The starting design was an antibody Fv directed at NrdI from Enterococcaceae, a flavoprotein involved in assembling class Ib ribonucleotide reductase.

Target: MLIVYLTLTGNTRRFVKKLEMDSLEIDSMNPFVQVDQPFVLVAPTYDIEATECINDFIEHENNLEHLKGVIGGGNLNFGDLFVFTAKDLSKEYDSDLLYSFEYSGTDVDVQNIKDIIEKLD

Starting design: VH: QVQLQQSGAEVKKPGESLKISCEASGYDSTNYRLGWVRQMPGKGLEWMGIIRIFNSFTRYSPPFQGQVTITADRSITTAYLEWSSLKASDTAMYYCARSNTYYSFPDIEPWGQGTLVTVSS VL: DIQMTQSPDSLAVSLGERATINCESSQTLFYYPYNKNRLAWYQQKPGQPPKLLISWGSTRASGVPDRFSGSGSGTSFTLTISSLQAEDVAVYYCQQGESRPTTFGQGTRLEIK

The predicted pose of the binder on its target:
């Protein structure tokens, strides 16, 4: 399973590194990369304009056909706004919101996500 | 300044094919998401589907899935709506309009001038 | 799909009087990140394409007169014309931008009484 992610402050990158899985960081200036294999998307939580490169990536070529789920990174102090970017992506592309974590995630978050991804195959 | 220019009115017979066009002009027009809207005589507005010119990413409203084909030509920033075999019930006004519903505001603007399609024996 | 239901289907109002058009959605349109509703209103005059009047539930589009206002929240929304003018004779549509596919209300025809 490939882990595709966007990071704006480095929190998402730090989390993804803890997974110790093959990963692809979205280049916000050139998101037009075809992955042609199953992947899970890890999104930070920011304004639509800052994260629309994720939509560009998902919509590129046949990438949407390979999207197996979305994972959100955020901050619980935002209440109803928690992980809204990942929630929006899940809704837009009819893809499951698999998990949510704060900042760069905990060791428990890492283990839970590994367990979830193993079940997705 | 975004402008949408549609092809001219059409008079067709049942069973004929038809392809109508919507040409976008203005800044960054290859990134536009263009929707097609049907308005049957004396009826309301029906969203048919949407295409992004840049990547040809296409979504259909369920009633129109398999009934029409939406395509784009990025080199001339033009979207198309196509029927392989017209029916009398396809008689309607067809609008193209720019949508931002994927990333930002719910707004649909601007709208093309409309293409009247008349299908009669 | 989110269903959009307008009421009334048609309305006759005297010049200078208040016109009120209602729109009900089958699901909430409230978008927490912007603290606004993903709802828009359109005006369609005879022989013309639709024109955006109101975005985000209550924000007037550029060039739209102050007599047009949008209100409501959640699933219940209202377009108000505070003092009807002759040029306001049109069909009015609400539209949701919350869920795919975007959907319109069936329209409300406004006439001079």

The Fv lay across a largely helical, acidic face. Heavy-chain Arg33 and Arg52 formed salt bridges with target Glu59, and Arg52 also with Asp56, while heavy-chain Phe54 and Phe57 supplied aromatic packing. The light chain met the target from Asp80 to Glu92. Numbering is sequential along each chain.

All structures and binding outcomes here were computed, and none was measured. Each mutant was compared with the baseline, the best design up to that point.

## Heavy-chain Asn55Lys

Asn55 in CDR-H2 only grazed target Glu59. With lysine there, predicted binding was sharply reduced, and no reliable pose emerged. A positive charge near glutamate looks attractive, but the longer side chain may not have fitted this part of the loop.

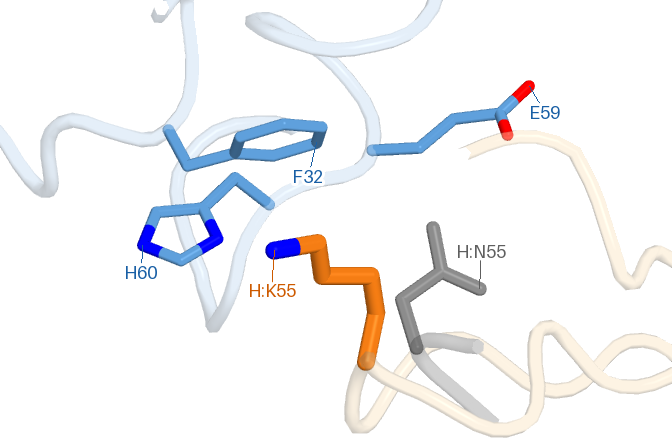
Heavy-chain Asn55Lys near target Phe32, Glu59 and His60, with the old side chain gray, the new one orange and target residues blue. Here and below, any dashes link polar atoms that lie close in one sampled model; the text counts only contacts that most of the models share.

## Light-chain Tyr34Arg

Tyr34 in CDR-L1 made marginal contact with target Ile48. The mutant outperformed the baseline in silico and replaced it. Arg34 had no stable target contact; elsewhere, heavy-chain Tyr102 gained packing on target Asn55, and light-chain Arg100 lost its hold on Glu92. Added positive charge may have suited the acidic surface.

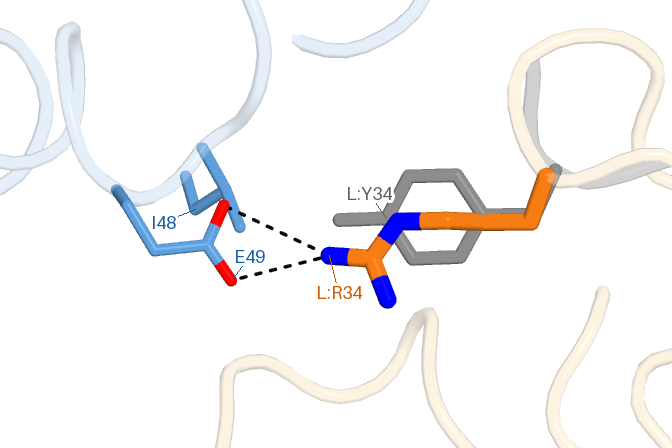
Light-chain Tyr34Arg with target Ile48 and Glu49.

## Heavy-chain Tyr102Arg

Tyr102 in CDR-H3 rested against target Ile48, Glu52 and Asn55 and hydrogen-bonded to Asp56. Predicted binding was essentially unchanged, so tyrosine stayed. Arginine retained the packing on Ile48 and Asn55, suggesting that its long side chain could partly stand in for the ring.

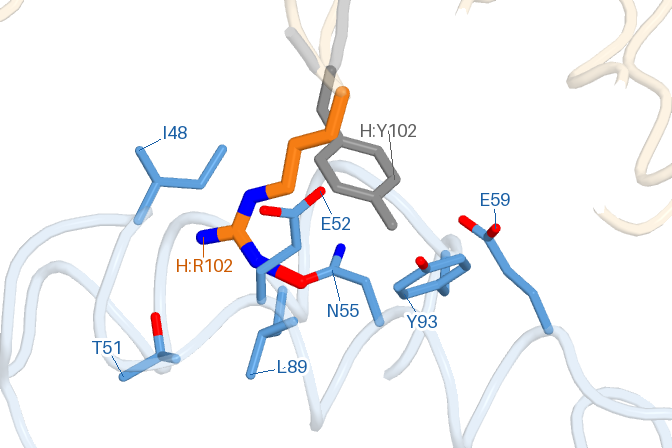
Heavy-chain Tyr102Arg among target residues including Ile48, Glu52 and Asn55.

## Light-chain Thr102Pro

Thr102 in CDR-L3 had no lasting contact with the target. The mutant scored far below the baseline in silico. Proline made no steady contact either, but the interface shifted: light-chain Tyr31 left target Asp88 for the Ile48 backbone, and heavy-chain Tyr103 lost Glu92. Proline restricts the backbone and may have reshaped a supporting loop.

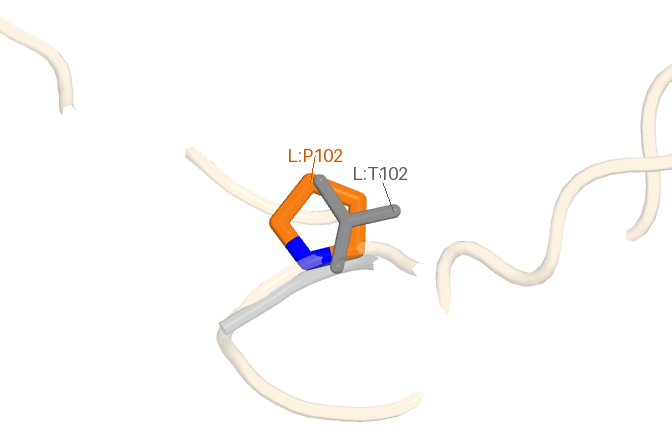
Light-chain Thr102Pro, with no target residue close enough to be drawn.

## Heavy-chain Tyr102Gln

This mutation again removed the ring lying on target Ile48, Glu52 and Asn55, along with its hydrogen bond to Asp56. Predicted binding was greatly reduced. Glutamine kept only the Ile48 contact and probably lacked the reach that tyrosine and arginine shared.

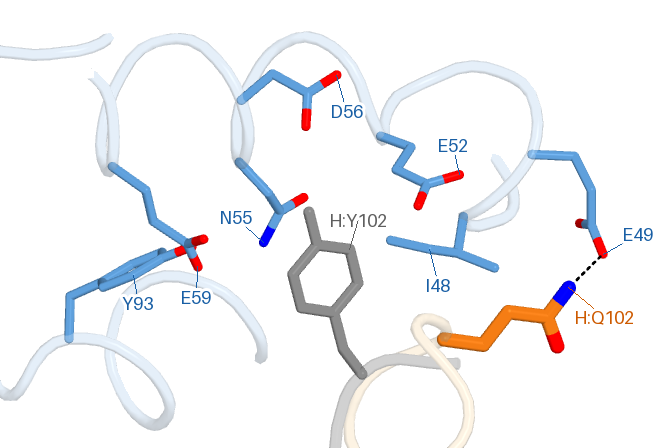
Heavy-chain Tyr102Gln near target Ile48, Glu52, Asn55 and Asp56.

## Heavy-chain Pro106Asp

Pro106 in CDR-H3 did not steadily touch the target. The mutant underperformed in silico. Aspartate also stayed off the target, although heavy-chain Tyr103 gained packing on Ile48. The contacts did not explain the loss; a looser loop or unfavorable charge could have contributed.

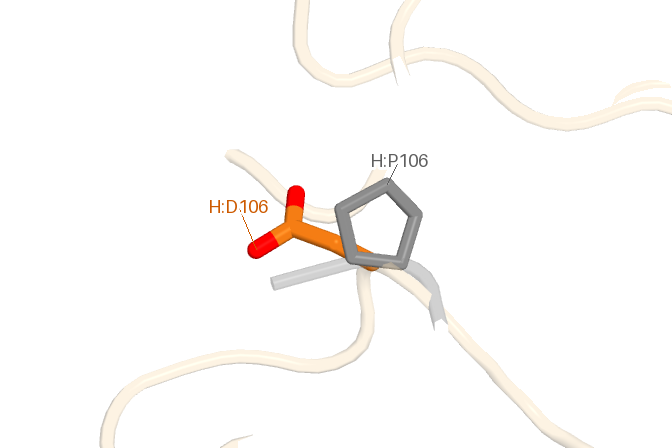
Heavy-chain Pro106Asp, with no target residue within drawing range.

## Light-chain Pro33Gly

Pro33 in CDR-L1 sat against target Leu81 and Phe84. Predicted binding improved, and Gly33 joined Arg34 in the baseline. Glycine only brushed the target, and light-chain Tyr32 lost its packing on Asp80. However, light-chain Tyr31 gained a hydrogen bond to the Lys87 backbone, heavy-chain Asn31 bonded to Glu52, and heavy-chain Tyr102 reached Glu92. A more flexible loop probably let the Fv settle differently.

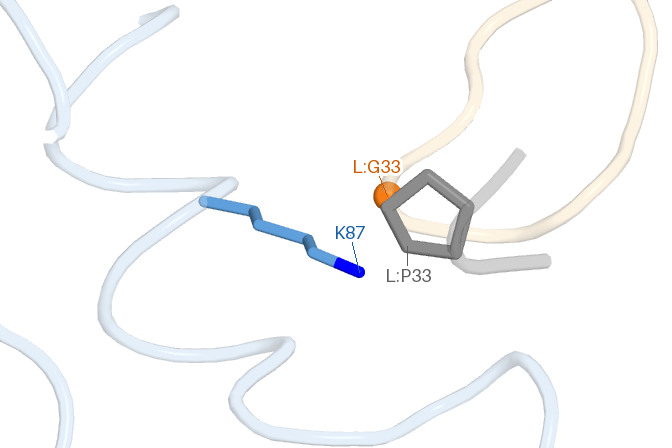
Light-chain Pro33Gly near target Lys87, with the old binder laid onto the new pose.

## Heavy-chain Asn55Ser

In this baseline, heavy-chain Asn55 hydrogen-bonded to target Glu59. Serine scored far below it in silico and yielded no dependable pose. As lysine had also fared badly, asparagine's particular size or backbone preferences may have mattered.

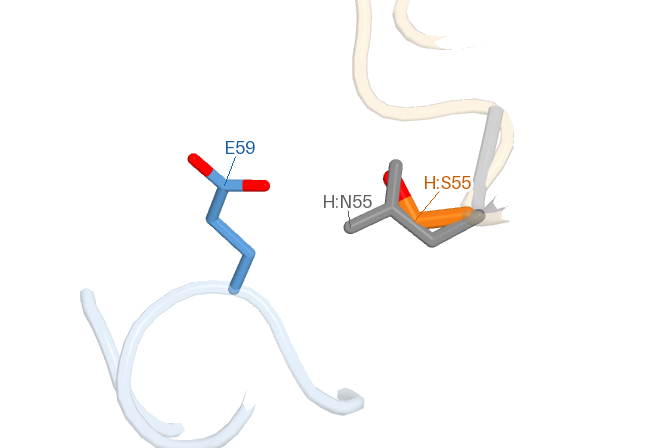
Heavy-chain Asn55Ser beside target Glu59, with the mutant laid onto the earlier design's pose.

## Heavy-chain Phe57Pro

Phe57 in CDR-H2 nestled against target Glu59, Leu64 and Tyr93. Predicted binding was severely reduced, and the complex could not be modelled with confidence. Proline removed an aromatic ring from a partly hydrophobic patch and constrained the backbone; either could have been responsible.

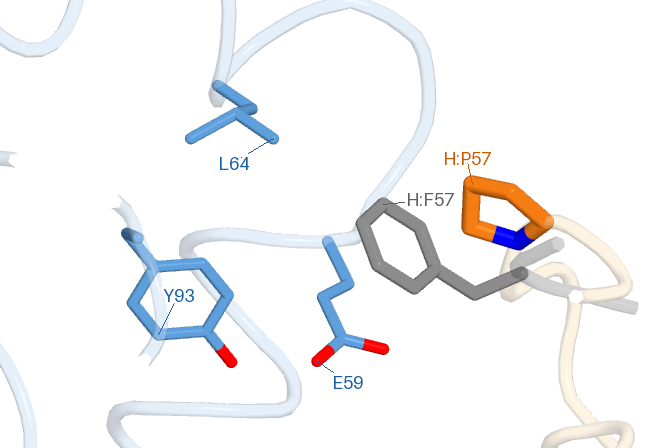
Heavy-chain Phe57Pro with target Glu59, Leu64 and Tyr93.

## Light-chain Tyr32Asp

Tyr32 in CDR-L1 now only skimmed target Asp80 and Lys87. The mutant scored above the baseline in silico and was carried forward. Aspartate touched the same residues just as lightly, so the contacts offered no explanation. Attraction to Lys87 was possible, but no salt bridge appeared.

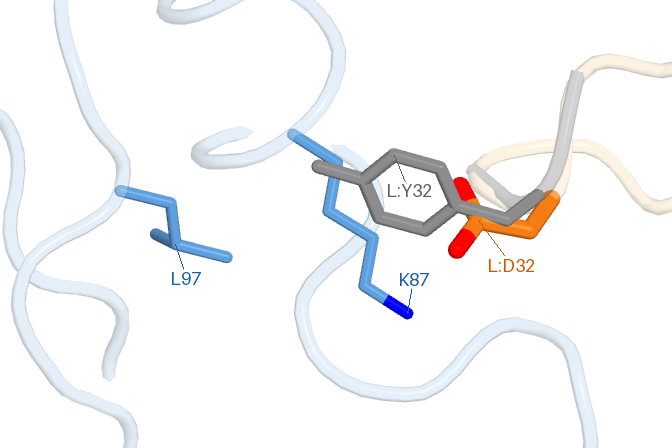
Light-chain Tyr32Asp with target Lys87 and Leu97.

## Heavy-chain Tyr103Thr

Tyr103 in CDR-H3 leaned on target Ile48, Asp88 and Leu89. The mutant performed about as well as the baseline in silico and was not kept. Threonine made no stable contact, which suggested that the ring's packing had contributed little overall.

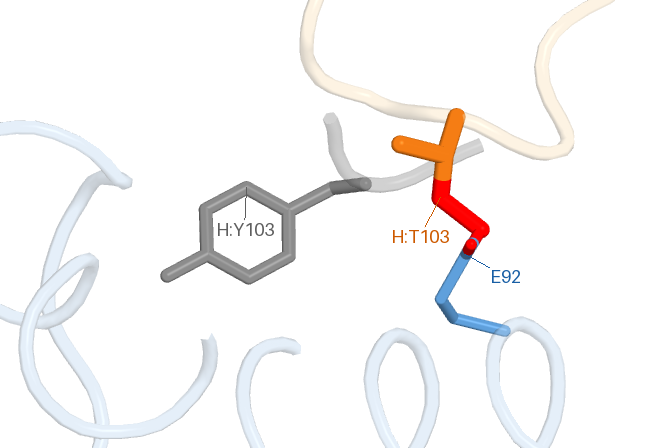
Heavy-chain Tyr103Thr near target Glu92, with the old binder laid onto the new pose.

## Heavy-chain Asn55Ser with light-chain Asp32 in place

Heavy-chain Asn55 still hydrogen-bonded to target Glu59 when serine was tried again. Predicted binding was reduced, though less steeply than before. Serine kept that bond, but heavy-chain Asn31 lost target Glu52 and heavy-chain Phe54 lost Phe32. Asparagine therefore seemed to help position other residues as well as bond to the target.

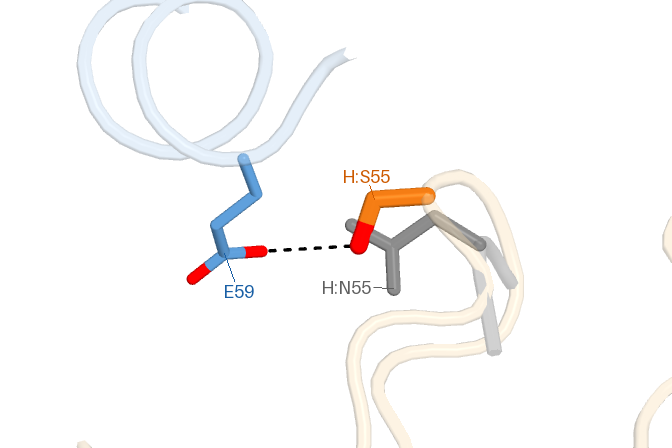
Heavy-chain Asn55Ser beside target Glu59.

## Light-chain Glu98Leu

Glu98 in CDR-L3 held target Lys91 through a salt bridge and a backbone hydrogen bond. Predicted binding was about level, and glutamate remained. Leucine preserved the backbone bond and packed against Lys91, so contact with the lysine's hydrocarbon stem may have offset the lost charge pair.

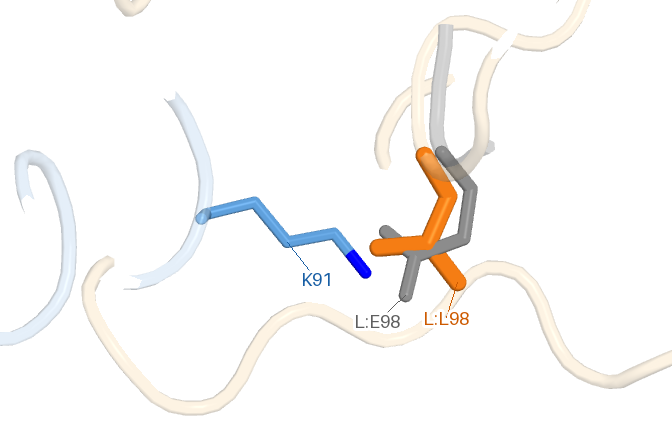
Light-chain Glu98Leu with target Lys91.

## Heavy-chain Tyr102Arg on the newer baseline

Heavy-chain Tyr102 lay on target Ile48, Glu52 and Asn55. Arginine again left predicted binding much the same and was not adopted. It packed on Ile48 and formed a salt bridge with Glu52, while light-chain Glu98 lost its backbone bond to Lys91. The gains and losses apparently balanced.

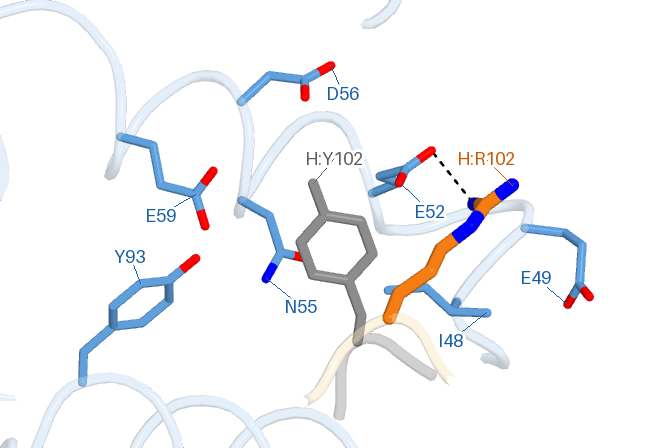
Heavy-chain Tyr102Arg among target residues including Ile48, Glu52 and Asn55.

## Light-chain Gly33Pro

Gly33 lightly touched target Asp80, Leu81, Phe84 and Lys87. Restoring proline underperformed in silico. It packed on Lys87, but light-chain Tyr31 lost its hydrogen bonds to the Lys87 and Asp88 backbone, and light-chain Asn35 lost its bond to Asp80. This supported the idea that glycine helped by letting its neighbors reach the target.

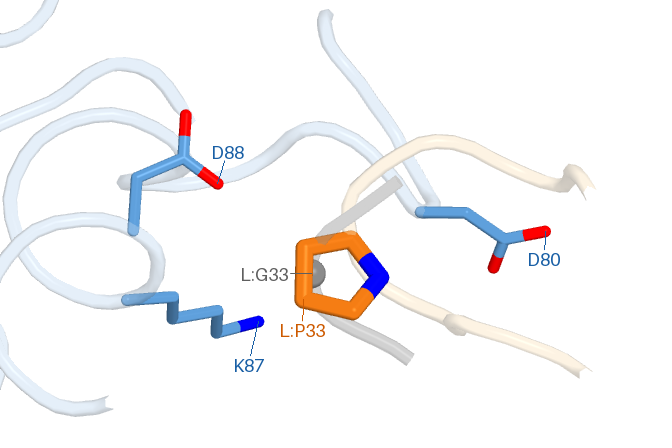
Light-chain Gly33Pro with target Asp80, Lys87 and Asp88.

## The best design

The best design carried light-chain Tyr32Asp/Pro33Gly/Tyr34Arg, all in CDR-L1. Its predicted binding was greatly improved over the start, and its interface was modelled with confidence. Arg34, initially without a steady partner, now packed on target Phe84 and formed a salt bridge with Asp88.

Final design: VH: QVQLQQSGAEVKKPGESLKISCEASGYDSTNYRLGWVRQMPGKGLEWMGIIRIFNSFTRYSPPFQGQVTITADRSITTAYLEWSSLKASDTAMYYCARSNTYYSFPDIEPWGQGTLVTVSS VL: DIQMTQSPDSLAVSLGERATINCESSQTLFYDGRNKNRLAWYQQKPGQPPKLLISWGSTRASGVPDRFSGSGSGTSFTLTISSLQAEDVAVYYCQQGESRPTTFGQGTRLEIK

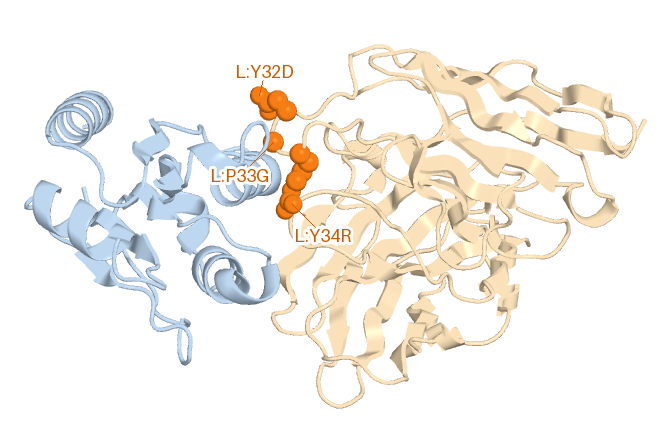
The whole final complex, with the target pale blue, the binder pale orange and side chains that differ from the start as orange spheres.

## What the predictions favor

In the heavy chain, the predictions favored keeping Asn55 beside target Glu59 and aromatic Phe57 on Leu64 and Tyr93. Position 102 needed a long side chain, tyrosine or arginine, reaching beyond Ile48 to Glu52 or Asn55. In the light chain, they favored Asp32, a flexible Gly33 and a basic Arg34, with Tyr31 and Asn35 hydrogen-bonding to target Lys87, Asp88 and Asp80.

Arginines also met the target's acids: heavy-chain Arg52 at Asp56 and Glu59, heavy-chain Arg33 at Glu92, and light-chain Arg100 at Asp94. These were never mutated, so their importance rests on the models alone. Heavy-chain 103 tolerated threonine, and light-chain 98 tolerated leucine.

The predictions argued against proline at heavy-chain 57 and light-chain 33 and 102. They also disfavored lysine or serine at heavy-chain 55, glutamine at heavy-chain 102 and aspartate at heavy-chain 106.